The target is a Flavobacterium protein containing an AraC/XylS-type helix-turn-helix domain, a fold known for binding DNA. The site of interest is mostly helical and mixes aromatic and aliphatic side chains with polar and charged ones.

Target sequence: MRKLQNYSAKMIDRLLLFTKYKNKIIQTSIKNTLQTLNSFDEQKKQEYLLTLDQVVVAEKIFLNRNLVIRDLSKKTSIPVHQLSILINTQYNLRFQDYINIKRVSYFIDNVDNLNWKKLTIEGMAWHSGFKSRTTCFRAFLKHTGKSPSDYFKFIKDRSQE

The binder is a nanobody of 125 residues, which starts as: QVQLVESGGGSVQAGGSLRLSCAASGSTVSRYTIGWFRQAPGKEREGVAALVPILGLAYYADSVKGRFTVSLDNAKNTVYLQMNSLKPEDTALYYCAATERVILGGIEPEDFDYWGQGTQVTVSA

Folding the sequences together gives this model.
């Protein structure tokens, strides 16, 4: 079993060495196989990204205040390790920051919603999936550079120029 | 640090189309808000379009809405600006820019930290 994990690079090297004395057709076939494998990996990544977007964006799983990466793994059928790698390589984020950006965006999209008319900032944070006002403020500062109040003042000032 | 290189500029007659590319290196482009800006001679740099890949949102200046489309190719780490129905007033030096912040509702140059060198678009009557 352990011998198999060393075979990919060394086996390809031996095939290339062996074909050095044969012809260009064999080397071209090995090159084409490697290109096919790279395309498959990228296609799988794109399929995972679509699944991730469906669950996170369309189903709004980020509204679950107690969401952990294992819940996302169950919903997407993507292993936790691969989800972590996917989010990190695609967005250079850890799981919690990835989710909190969605929560911030949801807050912003709904601040003028009639259903939120009577909510405090804490109430709006709660309805956006944050456990607390403090967590919401940290996420706003981290991802927009402003507190919720400062962010909405900033946007209002720009739209009136 | 992300590096941005624009390409795809050129000369075209009014009514024509061009596709600009913003190739990113040094970092994954989808982690940024990406903006397209343009600067005509004697004018200030103005926002044209922005893409927020992590949110799947795109914004456009009123002057280009319906004619320009921004998109992302994750595999090539490249953002595109498809420009259709080009007009002489679209003549400008076009830049792509990036910021790590989530920017919603505005396309302002001061919000962006990383800039490409620009690619020229010239639209003749």
């Amino acid at each position: 079993m352990r011998k198999l994990q060393n075979y990919s690079a060394k086996m390809i090297d031996r095939l290339l060495l062996f074909t050095k004395y044969k012809n260009k057709i064999i080397q071209t076939s090995i090159k084409n196989t490697l290109q096919t494998l790279n395309s498959f990996d990228e296609q799988k990544k794109q399929e995972y990204l679509l699944t991730l977007d469906q669950v996170v964006v369309a189903e709004k799983i980020f509204l679950n205040r107690n969401l952990v990466i294992r819940d996302l793994s169950k919903k997407t059928s993507i292993p936790v390790h691969q989800l972590s790698i996917l989010i990190n390589t695609q967005y250079n984020l850890r799981f919690q920051d990835y989710i909190n950006i969605k929560r911030v965006s949801y807050f912003i999209d709904n601040v003028d919603n009639l259903n939120w008319k009577k909510l405090t900032i804490e109430g709006m944070a709660w309805h956006s999936g944050f456990k607390s006002r403090t967590t919401c403020f940290r996420a706003f500062l981290k991802h927009t550079g402003k507190s919720p109040s400062d962010y909405f003042k900033f946007i209002k000032d720009r739209s009136q120029e | 640090q992300v590096q941005l290189v624009e390409s795809g500029g050129g000369s075209v007659q009014a009514g024509g189309s061009l596709r600009l590319s913003c190739a990113a290196s040094g970092s994954t482009v989808s982690r940024y808000t990406i903006g397209w800006f343009r600067q005509a001679p004697g004018k200030e740099r103005e926002g044209v379009a922005a893409l927020v890949p992590i949110l799947g949102l795109a914004y456009y200046a009123d002057s280009v809405k319906g004619r320009f489309t921004v998109s992302l190719d994750n595999a090539k780490n490249t953002v595109y600006l498809q420009m259709n129905s080009l007009k002489p007033e679209d003549t400008a030096l076009y830049y792509c820019a990036a910021t790590e912040r989530v920017i919603l509702g505005g396309i302002e140059p001061e919000d962006f930290d990383y800039w490409g060198q620009g690619t020229q678009v010239t639209v003749s009557a």

All structures and binding outcomes described here come from computation, and none has been measured. Residues are numbered sequentially along each chain, without an antibody numbering scheme.

At the start, all three of the nanobody's binding loops reach the target. In CDR1, Thr28, Ser30 and Arg31 lie along the target from Thr89 to Asn92. In CDR2, Ile54 rests against target Tyr91, Tyr98 and Ile101, while CDR3 extends from target His143 to Arg158. Each step mutates the baseline, meaning the best design so far, and is compared with it.

Step 1 puts isoleucine in place of Leu55 in CDR2 and aspartate in place of Glu108 in CDR3, and the complex is predicted to be less stable. In the baseline, Leu55 lies against target Ser105 and Glu108 against target Arg158. Both mutations look conservative, one moving a branch toward the backbone and the other shortening an acid. The variant cannot be placed reliably on the target, however, so there are no new contacts to explain the loss. The baseline stays.

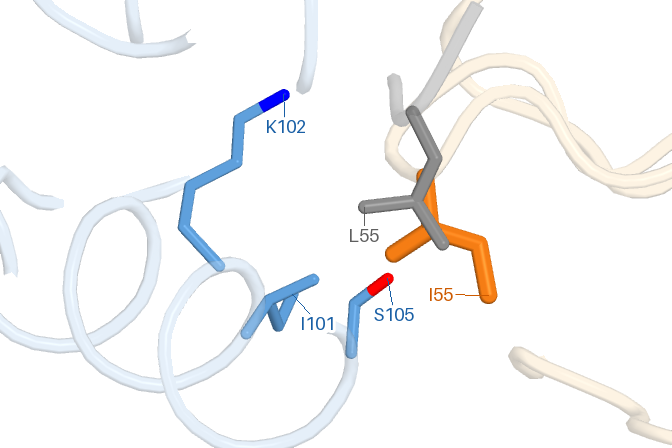
Isoleucine in place of Leu55, with the old side chain in gray, the new one in orange, and target Ile101, Lys102 and Ser105 in blue. Dashes in these pictures mark polar contacts in a single prediction; the discussion ignores those that don't recur across predictions.

Step 2 puts leucine in place of Val102 in CDR3, and the modelled hold on the target is firmer than the baseline's. Valine makes a backbone-to-backbone hydrogen bond with target His143. Leucine keeps that bond and also packs against target Ile101 and His143. Its extra carbon probably lets it cover surface that valine cannot reach, outweighing the loss of a backbone hydrogen bond from binder Leu104 to target Tyr151. Leu102 is carried forward.

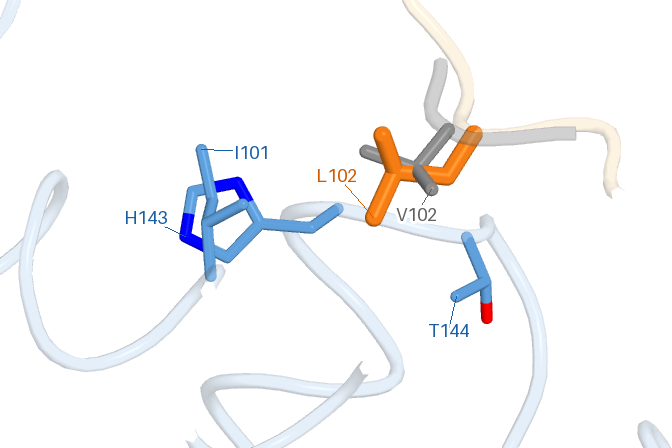
Leucine in place of Val102, beside target Ile101, His143 and Thr144.

Step 3 puts histidine in place of Gly56 in CDR2 and aspartate in place of Gly105 in CDR3; according to the prediction, this variant binds better than the baseline. Neither glycine has a steady partner. His56 now rests on target Asp53 and hydrogen-bonds to it. Asp105 touches target Ile155 and engages target Arg158 through a salt bridge and a backbone hydrogen bond. Binder Leu55 also gains contact with target Ile101, while binder Arg101 and Leu104 ease away from target Thr144 and Ile108, respectively. Giving charged target residues complementary partners is a plausible source of the gain, though the credit cannot be divided. Both mutations join the baseline.

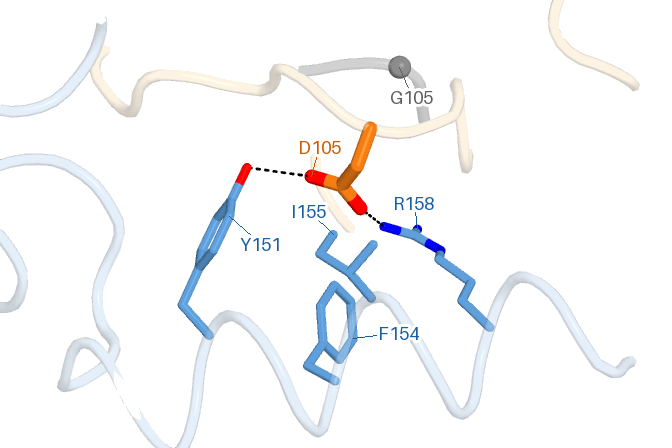
Aspartate in place of Gly105, with target Tyr151, Phe154, Ile155 and Arg158.

Carrying tryptophan in place of both Leu55 in CDR2 and Asp111 in CDR3, the computed complex of step 4 appears far less stable than the baseline. Leu55 normally sits against target Ile101 and Ser105, and Asp111 forms a salt bridge with target Arg158. No dependable binding geometry emerges for the variant. Crowding by the large rings and removal of the negative charge are both possible causes, and the pair is discarded.

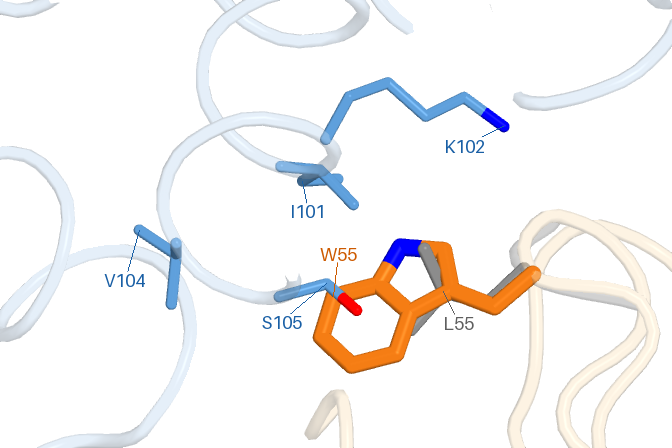
Tryptophan in place of Leu55, overlaid on the baseline's pose near target Ile101, Lys102, Val104 and Ser105.

Step 5 brings threonine in place of Ser30 in CDR1 and leucine in place of Ile54 in CDR2, after which the complex is predicted to be much less stable. Thr30 keeps serine's contact with target Tyr91 and its hydrogen bond to the backbone of target Gln90, but loses the bond to that glutamine's side chain. Leu54 retains isoleucine's partners and adds target Leu93. Elsewhere, binder Leu55 leaves target Ile101, and the salt bridge from binder Asp111 disappears. Touching an extra hydrophobic residue is thus no guarantee of improvement when other contacts give way. Neither mutation is kept.

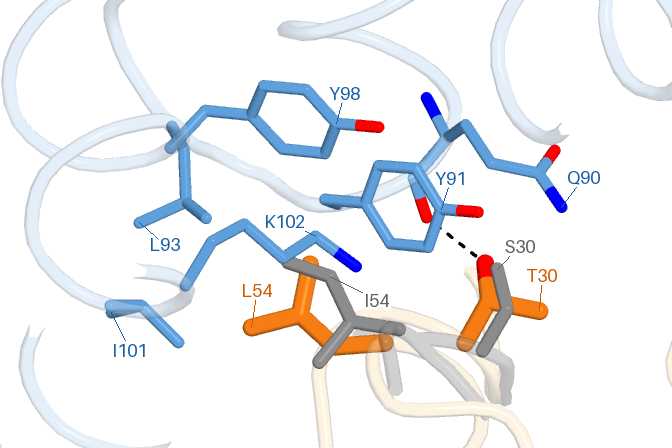
Leucine in place of Ile54 and threonine in place of Ser30, among target Gln90, Tyr91, Leu93, Tyr98 and Ile101.

Step 6 puts threonine in place of Leu102 and phenylalanine in place of Asp105, both in CDR3, and the predicted hold is far looser than the baseline's. Thr102 only grazes target Ile101 and loses leucine's packing and backbone bond with target His143. Phe105 lies against target Ile155 and Arg158, but the salt bridge and backbone hydrogen bond to the arginine are gone. A hydrophobic contact and a charge pair are weakened together, so either could account for the drop. The baseline is unchanged.

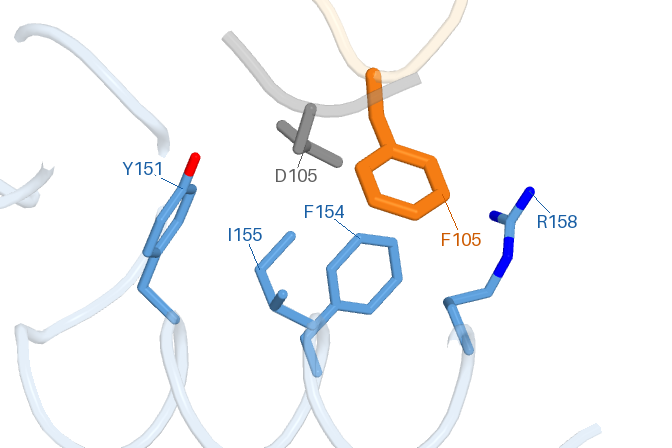
Phenylalanine in place of Asp105, with target Tyr151, Phe154, Ile155 and Arg158.

In step 7, the variant with histidine in place of Arg31 in CDR1 is predicted to bind worse than the baseline. Like arginine, histidine contacts target Tyr91 and Asn92, and it adds a hydrogen bond to the Tyr91 backbone. These local contacts do not explain the result, although binder Leu55 losing its packing on target Ile101 may contribute. Arg31 stays.

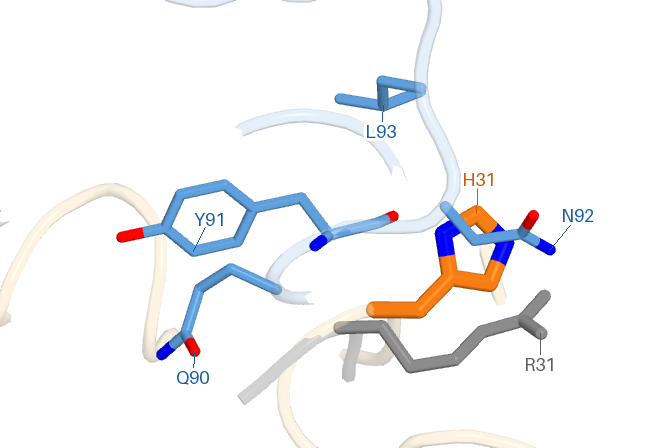
Histidine in place of Arg31, alongside target Gln90, Tyr91, Asn92 and Leu93.

With leucine in place of Ile54 and isoleucine in place of Leu102, the modelled complex of step 8 appears far less stable than the baseline. The original residues, from CDR2 and CDR3, both press on target Ile101, with Ile54 also meeting target Tyr91 and Tyr98 and Leu102 meeting target His143. The variant's position is too uncertain to read contacts from. Since these side chains are isomers, the result suggests that branching matters at one or both positions, beyond size and hydrophobicity. The exchange is dropped.

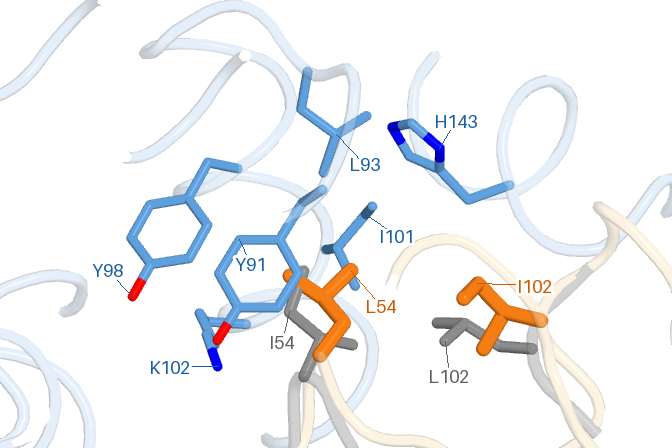
Leucine in place of Ile54 and isoleucine in place of Leu102, around target Tyr91, Tyr98, Ile101 and His143.

Step 9 puts glutamine in place of both Thr28 in CDR1 and Leu55 in CDR2, and the expected hold is much looser than the baseline's. Thr28 by now only brushes target Thr89 and Gln90; glutamine does likewise and also skims target Lys45. Gln55 trades leucine's packing on target Ile101 and Ser105 for a hydrogen bond to the Ile101 backbone. The nanobody shifts, bringing its Ile103 against target Val104, Ser105 and Thr144. These new contacts may be poor compensation for the lost nonpolar fit, but neither mutation is tested alone, and neither is retained.

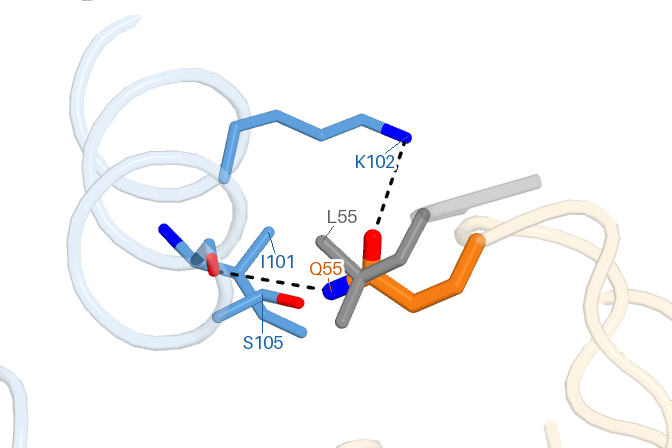
Glutamine in place of Leu55, near target Ile101, Lys102 and Ser105.

Following step 10, with glycine in place of Leu55 and leucine in place of Asp111, the complex is predicted to be far less stable. Glycine removes the side chain that covers target Ile101 and Ser105, and leucine has no charge to offer target Arg158. Either loss could matter, but with no reliable placement of the variant this remains chemical inference. The baseline stands.

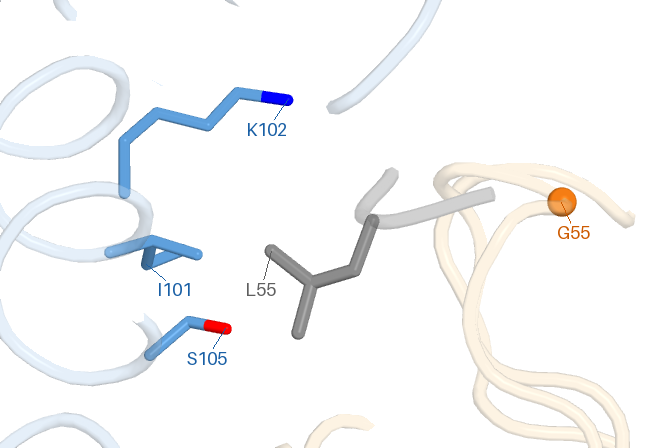
Glycine in place of Leu55, superimposed on the baseline's pose beside target Ile101, Lys102 and Ser105.

Step 11 combines valine in place of Ile54 with glycine in place of Asp105, and the prediction is for worse binding than the baseline's. Valine preserves the packing on target Tyr91, Tyr98 and Ile101 and the backbone hydrogen bond to target Lys102. Glycine gives up aspartate's contacts with target Ile155 and Arg158. The visible loss is therefore in CDR3, although the smaller valine may also fill its space less well. Both mutations are set aside.

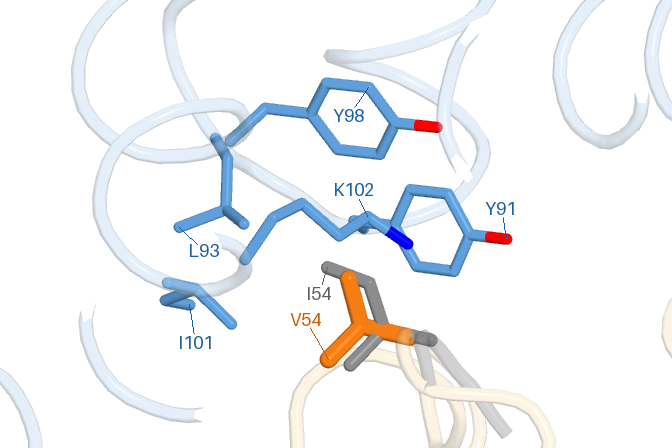
Valine in place of Ile54, with target Tyr91, Leu93, Tyr98, Ile101 and Lys102.

Carrying serine in place of Arg101 and alanine in place of Asp111, both in CDR3, the computed complex of step 12 appears much less stable than the baseline. Arg101 lightly touches target His143 and Thr144, and Asp111 pairs with target Arg158; neither replacement makes a lasting contact. The effects spread, as binder Leu102 loses target His143 and binder Glu108 loses target Arg158. New contacts from binder His56 to target Val57 and binder Ile103 to target Thr144 apparently do not compensate. One or both original residues may help position the loop, and both remain.

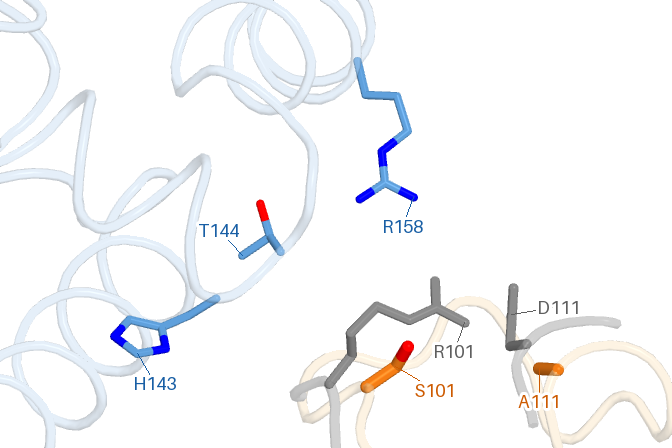
Serine in place of Arg101 and alanine in place of Asp111, with target His143, Thr144 and Arg158.

Step 13 puts leucine in place of Ile54 and tryptophan in place of Arg101, and the predicted stability of the complex falls sharply. The first mutation reshapes the side chain on target Tyr91, Tyr98 and Ile101, and the second replaces a flexible cation near target His143 with a rigid ring. The variant yields no trustworthy contacts and is not kept. Leu54 has now appeared in three large losses, but always with another mutation, so its own cost is unresolved.

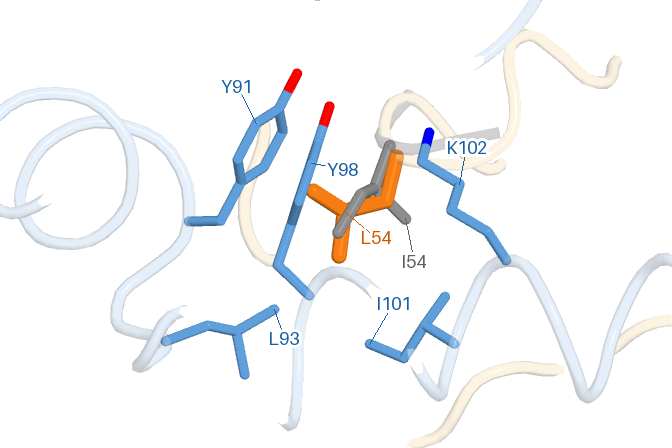
Leucine in place of Ile54, laid onto the baseline's pose among target Tyr91, Leu93, Tyr98, Ile101 and Lys102.

Step 14 puts glutamine in place of Leu102, and the modelled hold is looser than the baseline's. Glutamine still reaches target Ile101 but loses the packing and backbone bond with target His143. Binder Glu108 and Asp111 also let go of target Arg158, while binder Ile54, His56 and Ile103 pick up target Leu93, Val57 and Ser105, respectively. Together with step 2, this suggests that the position needs both reach and nonpolar character. Leucine stays.

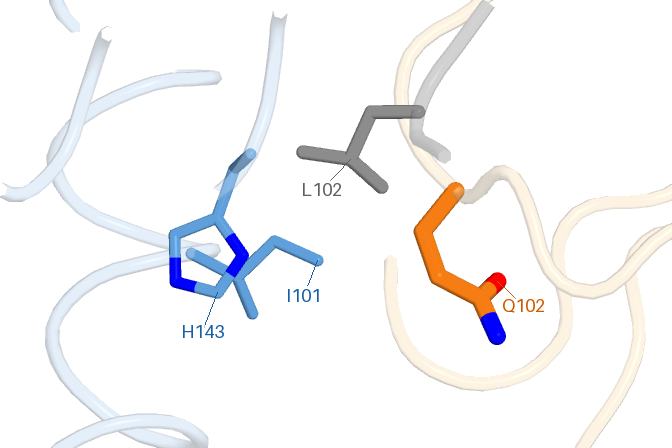
Glutamine in place of Leu102, beside target Ile101 and His143.

In step 15, the variant with lysine in place of Arg31 is predicted to bind worse than the baseline. Lysine keeps the positive charge and the contacts with target Tyr91 and Asn92, yet in another loop binder Asp105 loses its salt bridge to target Arg158. The contacts do not show how these events connect. Since histidine also falls short, arginine's length or flat charged tip may matter, and it is retained.

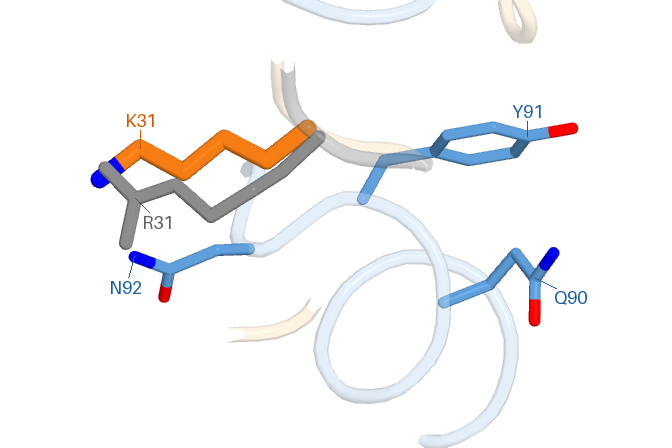
Lysine in place of Arg31, alongside target Gln90, Tyr91 and Asn92.

With asparagine in place of Leu104 in CDR3, the modelled complex of step 16 appears less stable than the baseline. Leucine makes only glancing contact with target Ile108 and Tyr151, whereas asparagine settles against Tyr151. The closer contact does not explain the decline; one possibility is the cost of taking a polar amide out of water without giving it a hydrogen bond. Leu104 is kept.

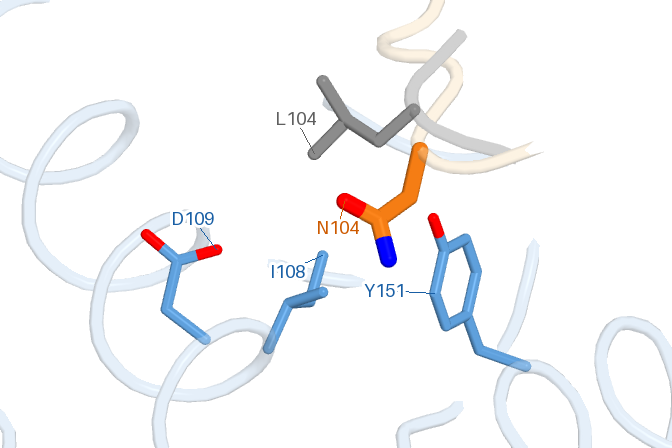
Asparagine in place of Leu104, near target Ile108, Asp109 and Tyr151.

Step 17 puts threonine in place of Ala58 in CDR2 and valine in place of Ile103 in CDR3, and the complex is predicted to be more stable. Neither position has steady contact with the target before or after, so the interface offers no direct explanation. An effect on loop shape is conceivable, from either mutation or both. The two are carried forward.

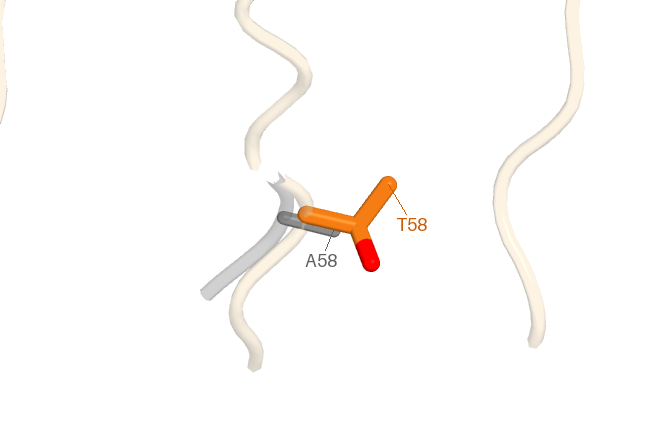
Threonine in place of Ala58, with no target residue close enough to be drawn.

The best design overall is the product of step 17, carrying His56, Thr58, Leu102, Val103 and Asp105. It is predicted to bind far better than the starting nanobody, with moderate confidence in the modelled interface.

Its sequence is: QVQLVESGGGSVQAGGSLRLSCAASGSTVSRYTIGWFRQAPGKEREGVAALVPILHLTYYADSVKGRFTVSLDNAKNTVYLQMNSLKPEDTALYYCAATERLVLDGIEPEDFDYWGQGTQVTVSA

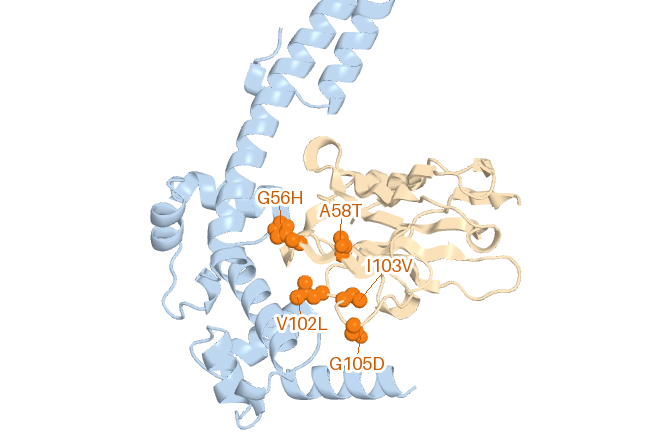
The whole final complex, with the target in pale blue, the binder in pale orange and the side chains that differ from the start as orange spheres.

For this target, the predictions favor a closely fitted nonpolar center. Binder Ile54 covers target Tyr91, Tyr98 and Ile101, binder Leu55 lies on target Ile101, Lys102 and Ser105, and binder Leu102 spans target Ile101 and His143 while bonding to the His143 backbone. The clearest evidence is at binder position 102, where leucine beats both valine and glutamine in single mutations.

Around that center, they favor complementary polar groups: the binder's acidic Asp105, Glu108 and Asp111 near target Arg158, and its His56 as a hydrogen-bond partner for target Asp53. Binder Ser30 and framework Asn74 hydrogen-bond to target Gln90, while binder Arg31 does better than lysine or histidine beside target Tyr91 and Asn92. Binder Thr58 and Val103 are favored as a pair, for reasons the contacts do not reveal.

The predictions argue against polar amides at binder positions 102 and 104. On the less direct evidence of paired mutations, they also argue against reshaping binder Ile54 or Leu55, replacing binder Arg101, or removing the acids that face target Arg158. Even a conservative mutation or a new hydrogen bond should be judged by what happens across the whole interface.